# Mutations at a VH/VL interface with a WYL domain-containing protein

The target is a WYL domain-containing protein from an unclassified Streptomyces, and the sequence shown may be one domain of it.

Target sequence: MIRTLRTARRSLRAALAAGRHMVSAAISAHHRLLVRLLAAADTGAVVRIRYQDQHGTVSVRDISPHTLRPTNAGDITVRAFDWRDGEDTTFRTDRIQLAA

Starting antibody Fv, VH and VL: VH: QVQLQESGPGLVKPSETLSLTCSISGVSISGYVWSWIRQSPGKGLEWIGYILDVEFIYYNPSLKSRLTISVDTSKNQFSLKITSVTAADTAVYYCASAPVRRGVALEYWGQGTPVTVSS VL: EIVLTQSPATLSVSPGGRASLSCRASQSMSKELSWYQQKPGQAPRLVIYGASKLATDISPRFSGSRSGTDFNLTISRMQSGDFAVYFCQQAHDYIVTFGQGTKLEIK

Predicted starting complex, target first:
């Protein structure tokens, strides 16, 4: 009985640690993206992104960031010139992945 | 102040390679779109290709198989090569540029350099 | 490929008059359309970008507009320096094309 409870606690602790690690890695990737976008807005660099729109469609775009802004909901957006569509567009940064 | 100057041979023989260089002053290469445009005798403007910043290159699809555009950041220059030239490549060649946040709204132009393809 | 068709080919306007130049796109496109002025022996000069935005150091007598796939350049109170050839240019989906030009000449 004591051995069975100890095994169950170890399994729960391992599952919680894995969950914390996955969340931490996702936060780190998002922070690196924000740093890259902020640097590009400052220097005028072009960033290649993979973007998932509100309908789930994924596209690749070259963008020239202007500025980053928080929303009232706590999301961060980037206003950028979208070289594919030829206009300024607001992108949700939680829908962006850096592409090569 | 951004200034652009085209240079290269004014006469090229058919089937050979046209090579041009654009010298840039007043800014560094990063943060701009760098474009090649040509204008054939009798007036047509034709886009050849551009480099976004220093990294992403786009070519006119009708010319793409014969084109190379490249950057030399140490010399603050970008260049154009067109292989297998014919009389149809006779034109005035311009380099032109804009800040990348404006898209292809080419505010800065070189004076243009005429190139003739003839035997 | 987006083909830009400019009309008219030549437009005659008296000094002090008003010119209206048309550029029609062959298919739906973004607002990324620019207008250039070119005088003999010179490089093109940007006058309008983003369909309606005035370029640096360009007189507000120049204005651009869009209706669907039709784009217009308007020049008010024509001055001697405005008589030139005008080209429209688009850059939708990374690919750039130019219109064939409209010659704006003194009437």
């Amino acid at each position: 009985m004591i051995r069975t409870l100890r095994t169950a606690r170890r399994s729960l602790r391992a599952a919680l640690a894995a969950g914390r690690h996955m969340v931490s890695a996702a936060i780190s990737a998002h922070h690196r993206l924000l740093v890259r976008l902020l640097a590009a807005a400052d220097t005028g660099a072009v960033v290649r992104i993979r973007y998932q729109d509100q309908h789930g469609t994924v596209s690749v775009r070259d963008i020239s960031p202007h500025t980053l802004r928080p929303t009232n909901a706590g999301d961060i957006t980037v206003r950028a010139f979208d070289w594919r569509d030829g206009e300024d567009t607001t992108f949700r940064t939680d829908r962006i992945q850096l592409a090569a | 102040q951004v200034q652009l100057q085209e240079s290269g041979p004014g006469l090229v023989k058919p089937s050979e390679t046209l090579s041009l260089t654009c010298s840039i002053s007043g800014v560094s290469i990063s943060g701009y779109v760098w474009s090649w445009i040509r204008q054939s005798p009798g007036k047509g403007l034709e886009w050849i290709g551009y480099i976004l910043d220093v990294e992403f290159i786009y070519y006119n699809p009708s010319l793409k198989s014969r084109l190379t555009i490249s950057v030399d950041t140490s010399k603050n220059q970008f260049s154009l090569k067109i292989t297998s030239v014919t009389a149809a490549d006779t034109a005035v060649y311009y380099c032109a540029s804009a800040p990348v946040r404006r898209g292809v709204a080419l505010e800065y132009w070189g004076q243009g350099t005429p190139v003739t393809v003839s035997s | 490929e987006i083909v830009l068709t400019q009309s008219p080919a030549t437009l005659s306007v008296s000094p002090g008059g008003r010119a209206s130049l048309s550029c029609r796109a062959s298919q739906s496109m973004s607002k990324e359309l620019s207008w250039y002025q070119q005088k003999p022996g010179q490089a093109p000069r940007l006058v309008i970008y983003g369909a309606s935005k005035l370029a640096t150091d360009i007189s507000p007598r120049f204005s651009g507009s869009r209706s669907g796939t039709d784009f217009n350049l308007t020049i008010s109170r024509m001055q001697s320096g405005d008589f030139a050839v005008y080209f429209c240019q688009q850059a939708h989906d990374y690919i750039v094309t130019f219109g064939q030009g409209t010659k704006l000449e003194i009437k």

Everything below, structures and outcomes alike, is computed; no assay has tested whether any of these antibodies binds. Residue numbers count sequentially along each chain as shown.

## 1. VH R102→F

The first design changes one residue of the starting antibody, which serves as the first working design. R102 lies in CDR-H3, where it only grazes the target's F81. The mutation R102→F replaces a long, charged side chain with a flat aromatic one.

The design is predicted to weaken binding, so the starting antibody remains the working design. F102 finds no lasting contact with the target. Nearby, V100 loses its packing against the target's S64 and its backbone hydrogen bond to W83, and R101 loses its hydrogen bond to the backbone of A41. A likely reading is that the aromatic ring gains nothing itself while the loop around it loses hold.

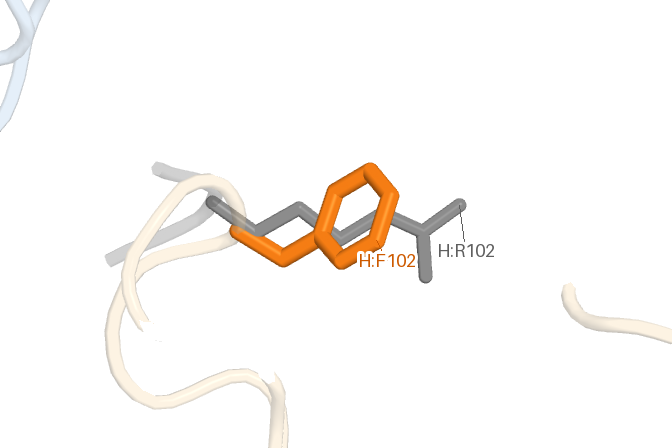
VH R102→F in close-up, with the old side chain in gray and the new one in orange; no target residue, which would be blue, is close enough to be drawn. These views use one predicted model apiece and draw its polar contacts as dashes; the description keeps to bonds found in a majority of the models.

## 2. VH F56→K

F56, in CDR-H2, packs against three target residues: V46, R48 and D62. The mutation F56→K puts a flexible, positively charged chain in its place.

This design scores below the working design and is not carried forward. K56 still lies against R48 and D62 but no longer reaches V46, and R101 in CDR-H3 loses its hydrogen bond to the backbone of the target's P65. Lysine could suit D62, but it also brings positive charge toward R48, which is itself positive, and that may be part of the cost.

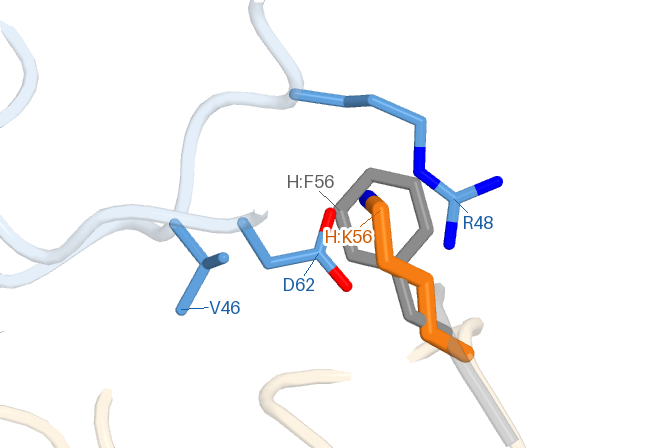
VH F56→K beside the target's V46, R48 and D62.

## 3. VH G103→A and VL Y94→K

Two mutations come together here. G103, in CDR-H3, lightly touches the target's F81 and W83. Y94, in CDR-L3, does much more: its side chain hydrogen-bonds to the backbone of D62 and packs on D62, W83 and R84. G103→A adds a methyl group, and Y94→K swaps an aromatic ring for a charged chain.

The pair is computed to be strongly unfavorable, and the working design stays as it was. Neither new side chain is placed reliably by the model, so their contacts cannot be read. Losing the tyrosine's ring from beside W83, with a positive charge arriving near R84, is a plausible cause, but the two mutations are not separated.

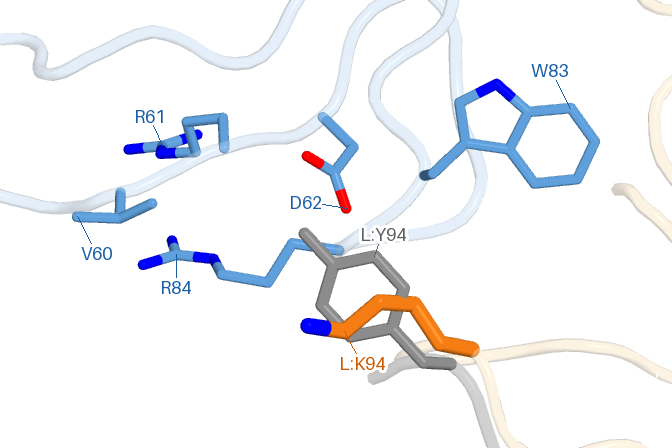
VL Y94→K beside the target's V60, R61, D62, W83 and R84.

## 4. VH D53→G and VH Y58→N

Both mutations fall in CDR-H2. D53 hydrogen-bonds through its side chain to the backbone of the target's V46 and also packs on that residue. Y58 hydrogen-bonds to R48 and D62. D53→G removes a side chain entirely, while Y58→N keeps a polar group on a much shorter one.

The prediction is weaker binding, and neither mutation is kept. The model gives no dependable position for either new residue. Glycine has no side chain with which to replace the aspartate's hydrogen bond, which probably contributes, though the share owed to Y58→N is unknown.

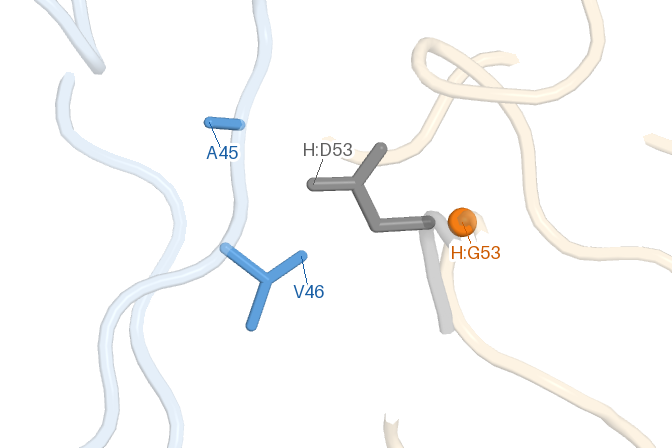
VH D53→G beside the target's A45 and V46.

## 5. VL A91→L

A91 sits in CDR-L3, where its small methyl group makes only slight contact with the target's W83. The mutation A91→L extends it into a larger nonpolar side chain.

This design is predicted to strengthen binding and becomes the working design. L91 now packs on F81, W83 and G86. There are costs elsewhere: VH V100 gives up both its packing on W83 and its backbone hydrogen bond to it, VH L52 leaves D62, and VL E32 comes near D88, which carries the same negative charge. The likely gain is nonpolar surface buried against two aromatic target residues.

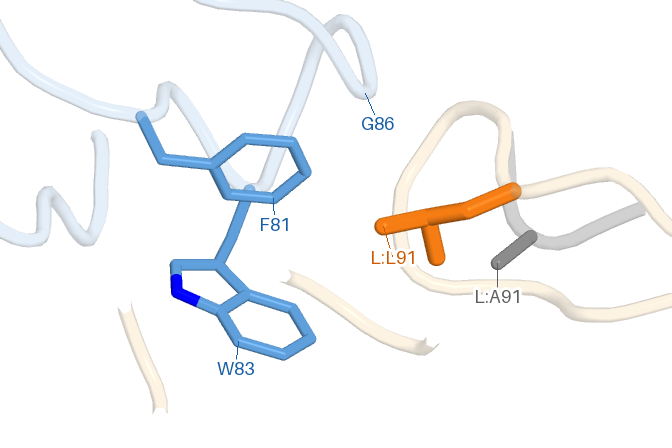
VL A91→L beside the target's F81, W83 and G86.

## 6. VL H92→K

Next to the new leucine, H92 lies at the edge of the interface and makes only light contact with the target's R84 and D85. The mutation H92→K gives a longer side chain with a firm positive charge.

It is computed to be favorable, and the working design now carries K92 as well as L91. The modelled contacts hardly change: K92 touches the same two residues just as lightly, so they do not explain the gain. Attraction between the lysine and the negative charge of D85 is a reasonable guess.

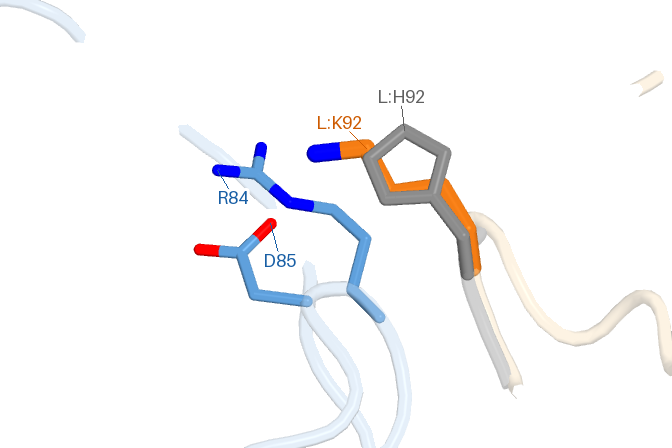
VL H92→K beside the target's R84 and D85.

## 7. VH G103→W and VL S30→K

G103 in CDR-H3 again touches F81 and W83 only lightly. S30, in CDR-L1, hydrogen-bonds through its side chain to the backbone of the target's G86 and packs on E87. G103→W introduces the largest side chain available, and S30→K introduces a positive charge beside an acidic residue.

The design scores far below the working design, which is kept. On paper the new contacts look good: W103 packs on F81 and W83, and K30 forms a salt bridge with E87. Yet the serine's hydrogen bond to G86 is gone, and V100 loses its packing on S64 and its backbone hydrogen bond there. The bulk of tryptophan may disturb CDR-H3, but the pair cannot be divided.

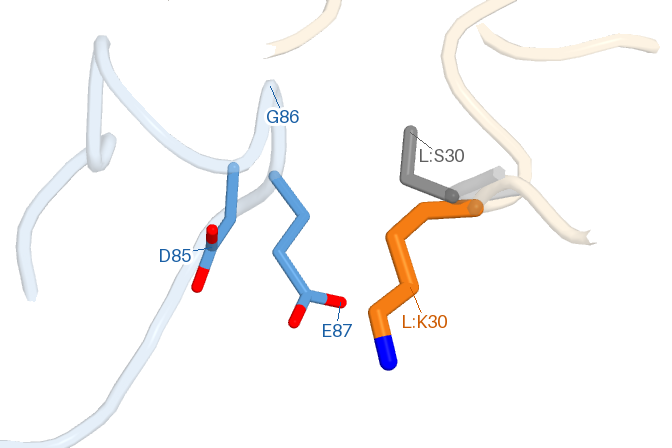
VL S30→K beside the target's D85, G86 and E87.

## 8. VH F56→N and VH R101→K

F56 in CDR-H2 packs on the target's V46, R48 and D62. R101 in CDR-H3 hydrogen-bonds through its side chain to the backbone of A41 and packs on H66. F56→N exchanges a ring for a small, uncharged polar group; R101→K keeps the positive charge on a slimmer side chain.

Together they are predicted to strengthen binding, and both enter the working design. N56 hydrogen-bonds to R48 and D62, while K101 keeps the bond to A41 and packs on A41 as well as H66. L52 regains D62, S30 packs on G86, and VL K31 gains a backbone hydrogen bond to E87. Asparagine can pair with both charged neighbors without repelling either, which may help, but the credit is shared.

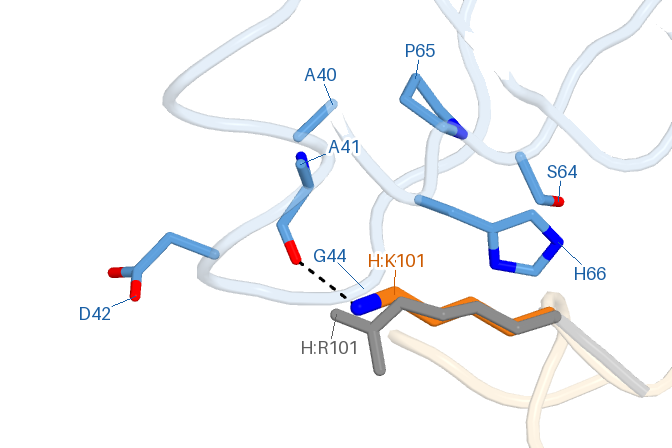
VH R101→K beside the target's A41, S64, P65 and H66.

## 9. VH Y50→M and VL K92→I

Y50, in CDR-H2, packs on the target's W83. K92, in the present working design, packs on D85 and forms a salt bridge with it. Y50→M trades an aromatic side chain for a flexible nonpolar one, and K92→I removes the charge.

The computed outcome is level with the working design, so neither mutation is carried forward. M50 still packs on W83. I92 only brushes R84 and D85, and S30 loses its packing on G86 and E87. Isoleucine cannot make the lysine's salt bridge, yet the pair shows no net penalty; whether one mutation offsets the other is unknown.

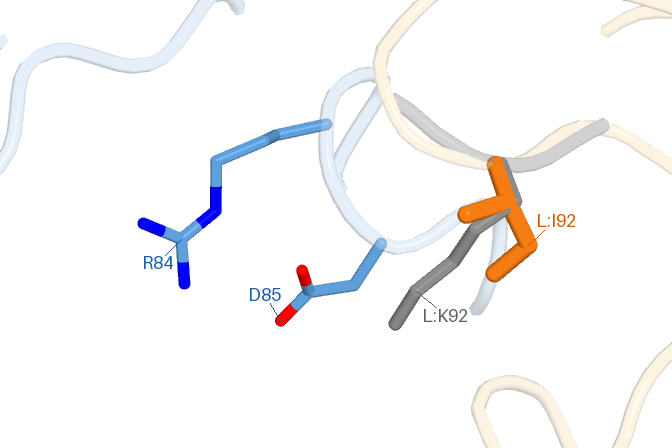
VL K92→I beside the target's R84 and D85.

## 10. VH Y58→N and VH V100→I

Y58 in CDR-H2 hydrogen-bonds to the target's R48 and D62. V100 in CDR-H3 packs on G44, V46, S64 and W83 and makes a backbone hydrogen bond to S64. Y58→N shortens the first side chain, and V100→I lengthens the second by one carbon.

This design scores above the working design and replaces it. The contacts do not say why. N58 makes no lasting contact, and I100 keeps G44, V46 and W83 but gives up S64. L52 leaves D62, D53 no longer packs on V46, and N56 keeps its hydrogen bond to D62 but not the one to R48. The extra nonpolar bulk of isoleucine may help, though that is only a guess.

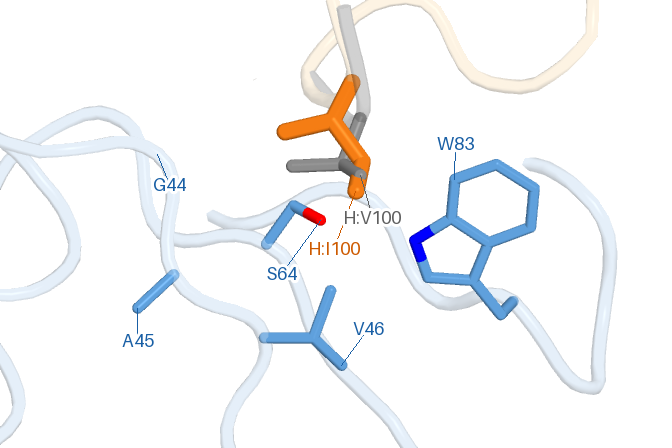
VH V100→I beside the target's G44, V46, S64 and W83.

## 11. VH V33→I and VL E32→F

V33, in CDR-H1, packs on the target's W83. E32, in CDR-L1, packs on E87 and hydrogen-bonds through its side chain to the backbone of D88, despite sharing that residue's negative charge. V33→I is a small enlargement; E32→F replaces the acid with a ring.

The pair is computed to be unfavorable and is dropped. I33 still packs on W83, and F32 spreads over F81, G86, E87 and D88. Even so, L52 loses V46, S30 loses its packing on G86, and K31 loses its backbone hydrogen bond to E87. Phenylalanine cannot replace the glutamate's hydrogen bond, a possible part of the loss.

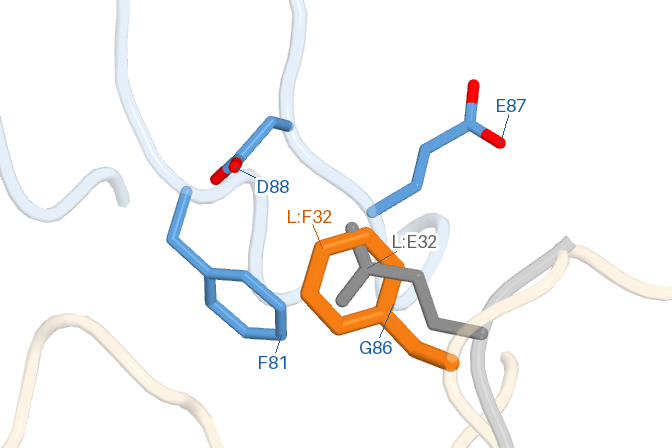
VL E32→F beside the target's F81, G86, E87 and D88.

## 12. VH K101→S and VH R102→Y

These neighbors share CDR-H3. K101 hydrogen-bonds to the backbone of the target's A41 and packs on A41 and H66, while R102 only grazes F81. K101→S leaves a short polar stub, and R102→Y brings in an aromatic side chain.

Binding is predicted to weaken greatly, and the working design is unchanged. S101 makes only faint contact with H66, F81 and D88, and Y102 settles on nothing. In CDR-L1, E32 gains packing on G86 but loses its hydrogen bond to D88. Serine is probably too short to do the lysine's work at A41, although R102→Y may add to the damage.

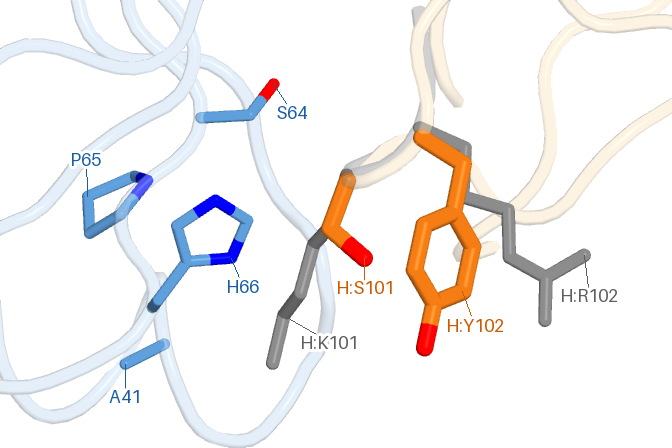
VH K101→S and R102→Y beside the target's A41, S64, P65 and H66.

## 13. VL K31→R and VL L91→R

K31, in CDR-L1, makes a backbone hydrogen bond to the target's E87. L91, in CDR-L3, packs on F81, W83 and G86. Both become arginine: K31→R preserves the charge, while L91→R puts a charge where there was none.

The design scores far below the working design and is set aside. R31 forms a salt bridge with E87, and R91 hydrogen-bonds to the backbone of W83 and packs on it, but contact with F81 and G86 is lost. VH Y50 also leaves W83. Putting a charged group among aromatic residues is a likely cost, though the mutations are not tested apart.

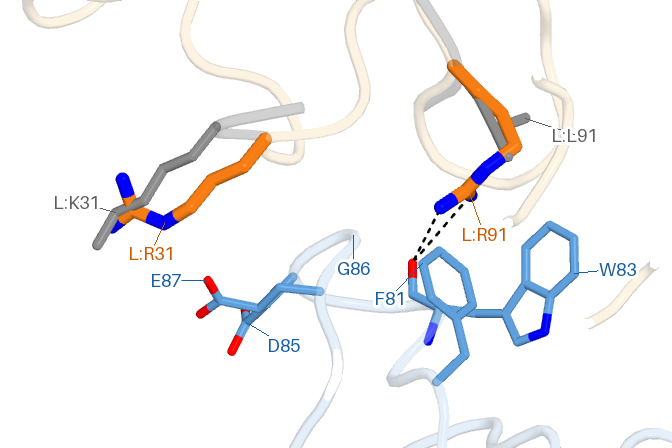
VL L91→R and K31→R beside the target's F81, W83, D85, G86 and E87, with the old binder laid onto the new pose.

## 14. VH V33→F and VH Y50→M

V33 and Y50 both pack on the target's W83. V33→F adds a ring in CDR-H1, and Y50→M removes one in CDR-H2.

The result is a prediction of weaker binding, and both original residues stay. F33 and M50 each still pack on W83, and Y94 gains a hydrogen bond to D62. Against that, L52 loses V46, K101 loses H66 and S30 loses its packing on G86. The larger side chain at position 33 may push its surroundings out of place.

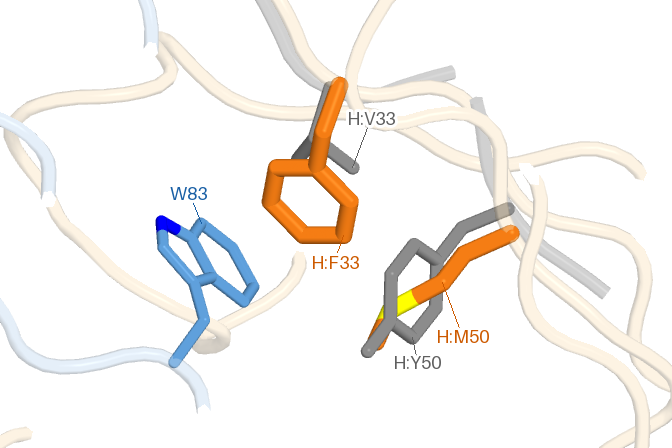
VH V33→F and Y50→M beside the target's W83.

## 15. VH V33→W

Here V33 changes alone, from a compact side chain packed on the target's W83 to the bulkiest aromatic one.

V33→W is computed to be strongly unfavorable, and V33 is retained. W33 does pack on W83, but Y50 and I100 both lose their contact with that residue, and K101 loses its packing on H66. V104 gains F81 in return. The simplest inference is that tryptophan is too large here and displaces its neighbors.

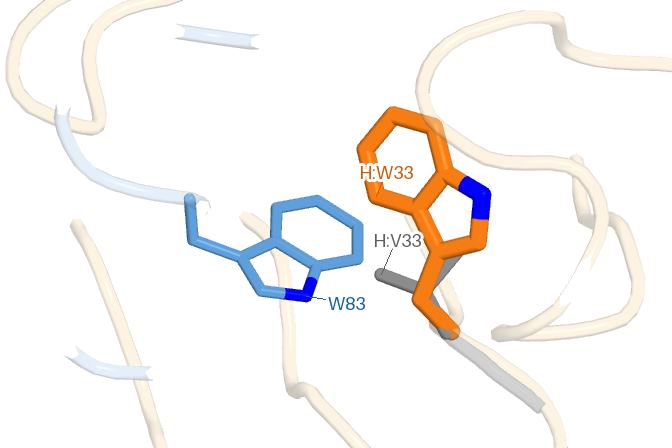
VH V33→W beside the target's W83.

## 16. VH I100→S

I100 packs on the target's G44, V46 and W83 from CDR-H3. The mutation I100→S removes most of that nonpolar surface and leaves a small polar group.

The prediction barely moves: this design is about equal to the working design, which keeps I100. S100 no longer packs on those residues, but its backbone hydrogen-bonds to S64. That bond may make up for the lost packing.

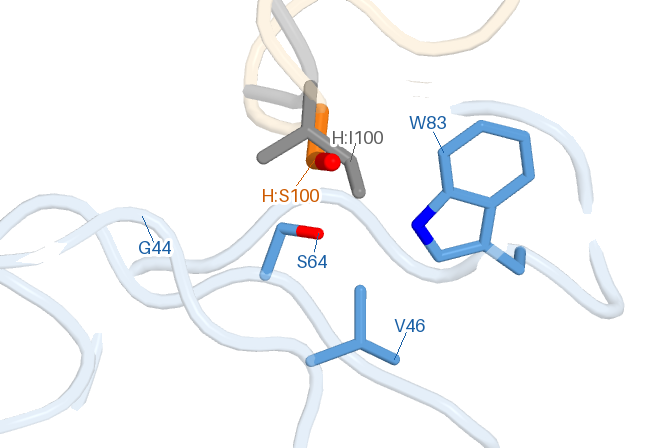
VH I100→S beside the target's G44, V46, S64 and W83.

## 17. VH K101→L and VL S30→K

K101 hydrogen-bonds to the backbone of the target's A41 and packs on A41 and H66. S30 hydrogen-bonds to the backbone of G86 and packs on G86 and E87. K101→L keeps some length but loses the charge; S30→K adds one.

Binding is predicted to weaken greatly, and neither mutation is adopted. L101 packs on S64 and H66 without the bond to A41, and K30 packs on D85 and E87 without the bond to G86. K31 and E32 also lose their hydrogen bonds to E87 and D88. Leucine cannot form the lysine's side-chain hydrogen bond, a probable contributor within an unseparated pair.

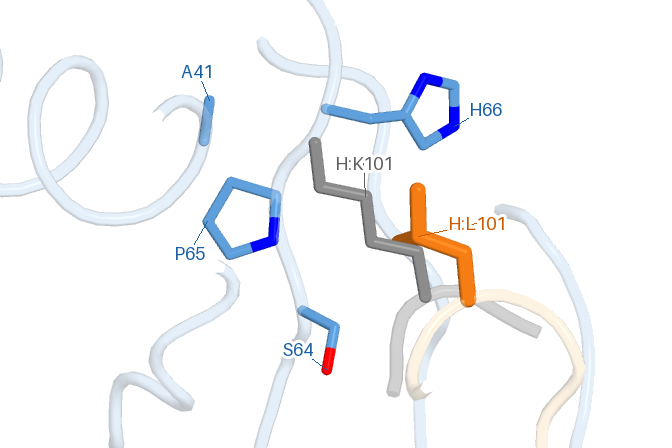
VH K101→L beside the target's A41, S64, P65 and H66.

## The best design and what the target favors

The overall best is the working design established with VH Y58→N and V100→I. It also carries VH F56→N and R101→K and VL A91→L and H92→K, and it is predicted to bind far more strongly than the starting antibody.

Final antibody Fv, VH and VL: VH: QVQLQESGPGLVKPSETLSLTCSISGVSISGYVWSWIRQSPGKGLEWIGYILDVENINYNPSLKSRLTISVDTSKNQFSLKITSVTAADTAVYYCASAPIKRGVALEYWGQGTPVTVSS VL: EIVLTQSPATLSVSPGGRASLSCRASQSMSKELSWYQQKPGQAPRLVIYGASKLATDISPRFSGSRSGTDFNLTISRMQSGDFAVYFCQQLKDYIVTFGQGTKLEIK

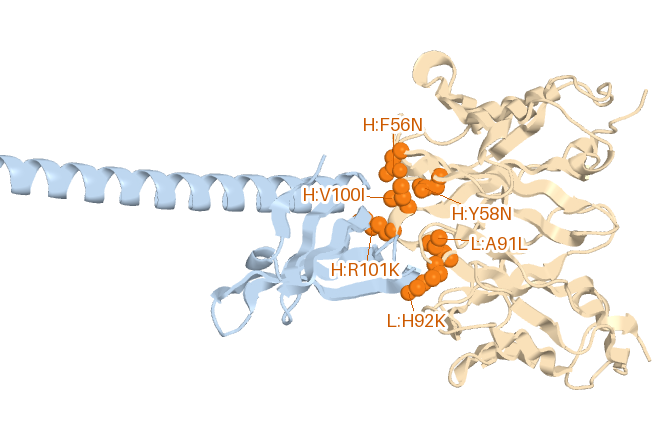
The whole final complex, with the target in pale blue, the binder in pale orange and the side chains that differ from the start as orange spheres.

The target's W83 is the center of the modelled interface. The predictions favor a nonpolar side chain at VL 91, where leucine alone brings a gain and arginine, in a pair, accompanies a large loss. VH 33 should stay compact: tryptophan alone is strongly unfavorable, and the pairs containing isoleucine or phenylalanine also score lower. VH 50 can perhaps be tyrosine or methionine, since both pack on W83. VL Y94 is best kept for its ring and its hydrogen bond to D62, though its replacement was only tried alongside another mutation.

At VH 101, the predictions favor a long, positively charged side chain that reaches the backbone of A41; serine and leucine both appear in much weaker pairs. VH 56, between R48 and D62, appears to suit an uncharged polar residue better than lysine. VH 100 is more forgiving, with isoleucine and serine about equal.

Along the acidic stretch D85, E87 and D88, positive charge is not a general remedy. Lysine helps at VL 92, but both pairs with lysine at VL 30 score far lower, so the small serine and its bond to G86 look worth keeping. E32 likewise seems better left alone, despite its like charge near D88. Finally, the predictions advise against aromatic residues at VH 102 and, less certainly, against any enlargement of VH G103.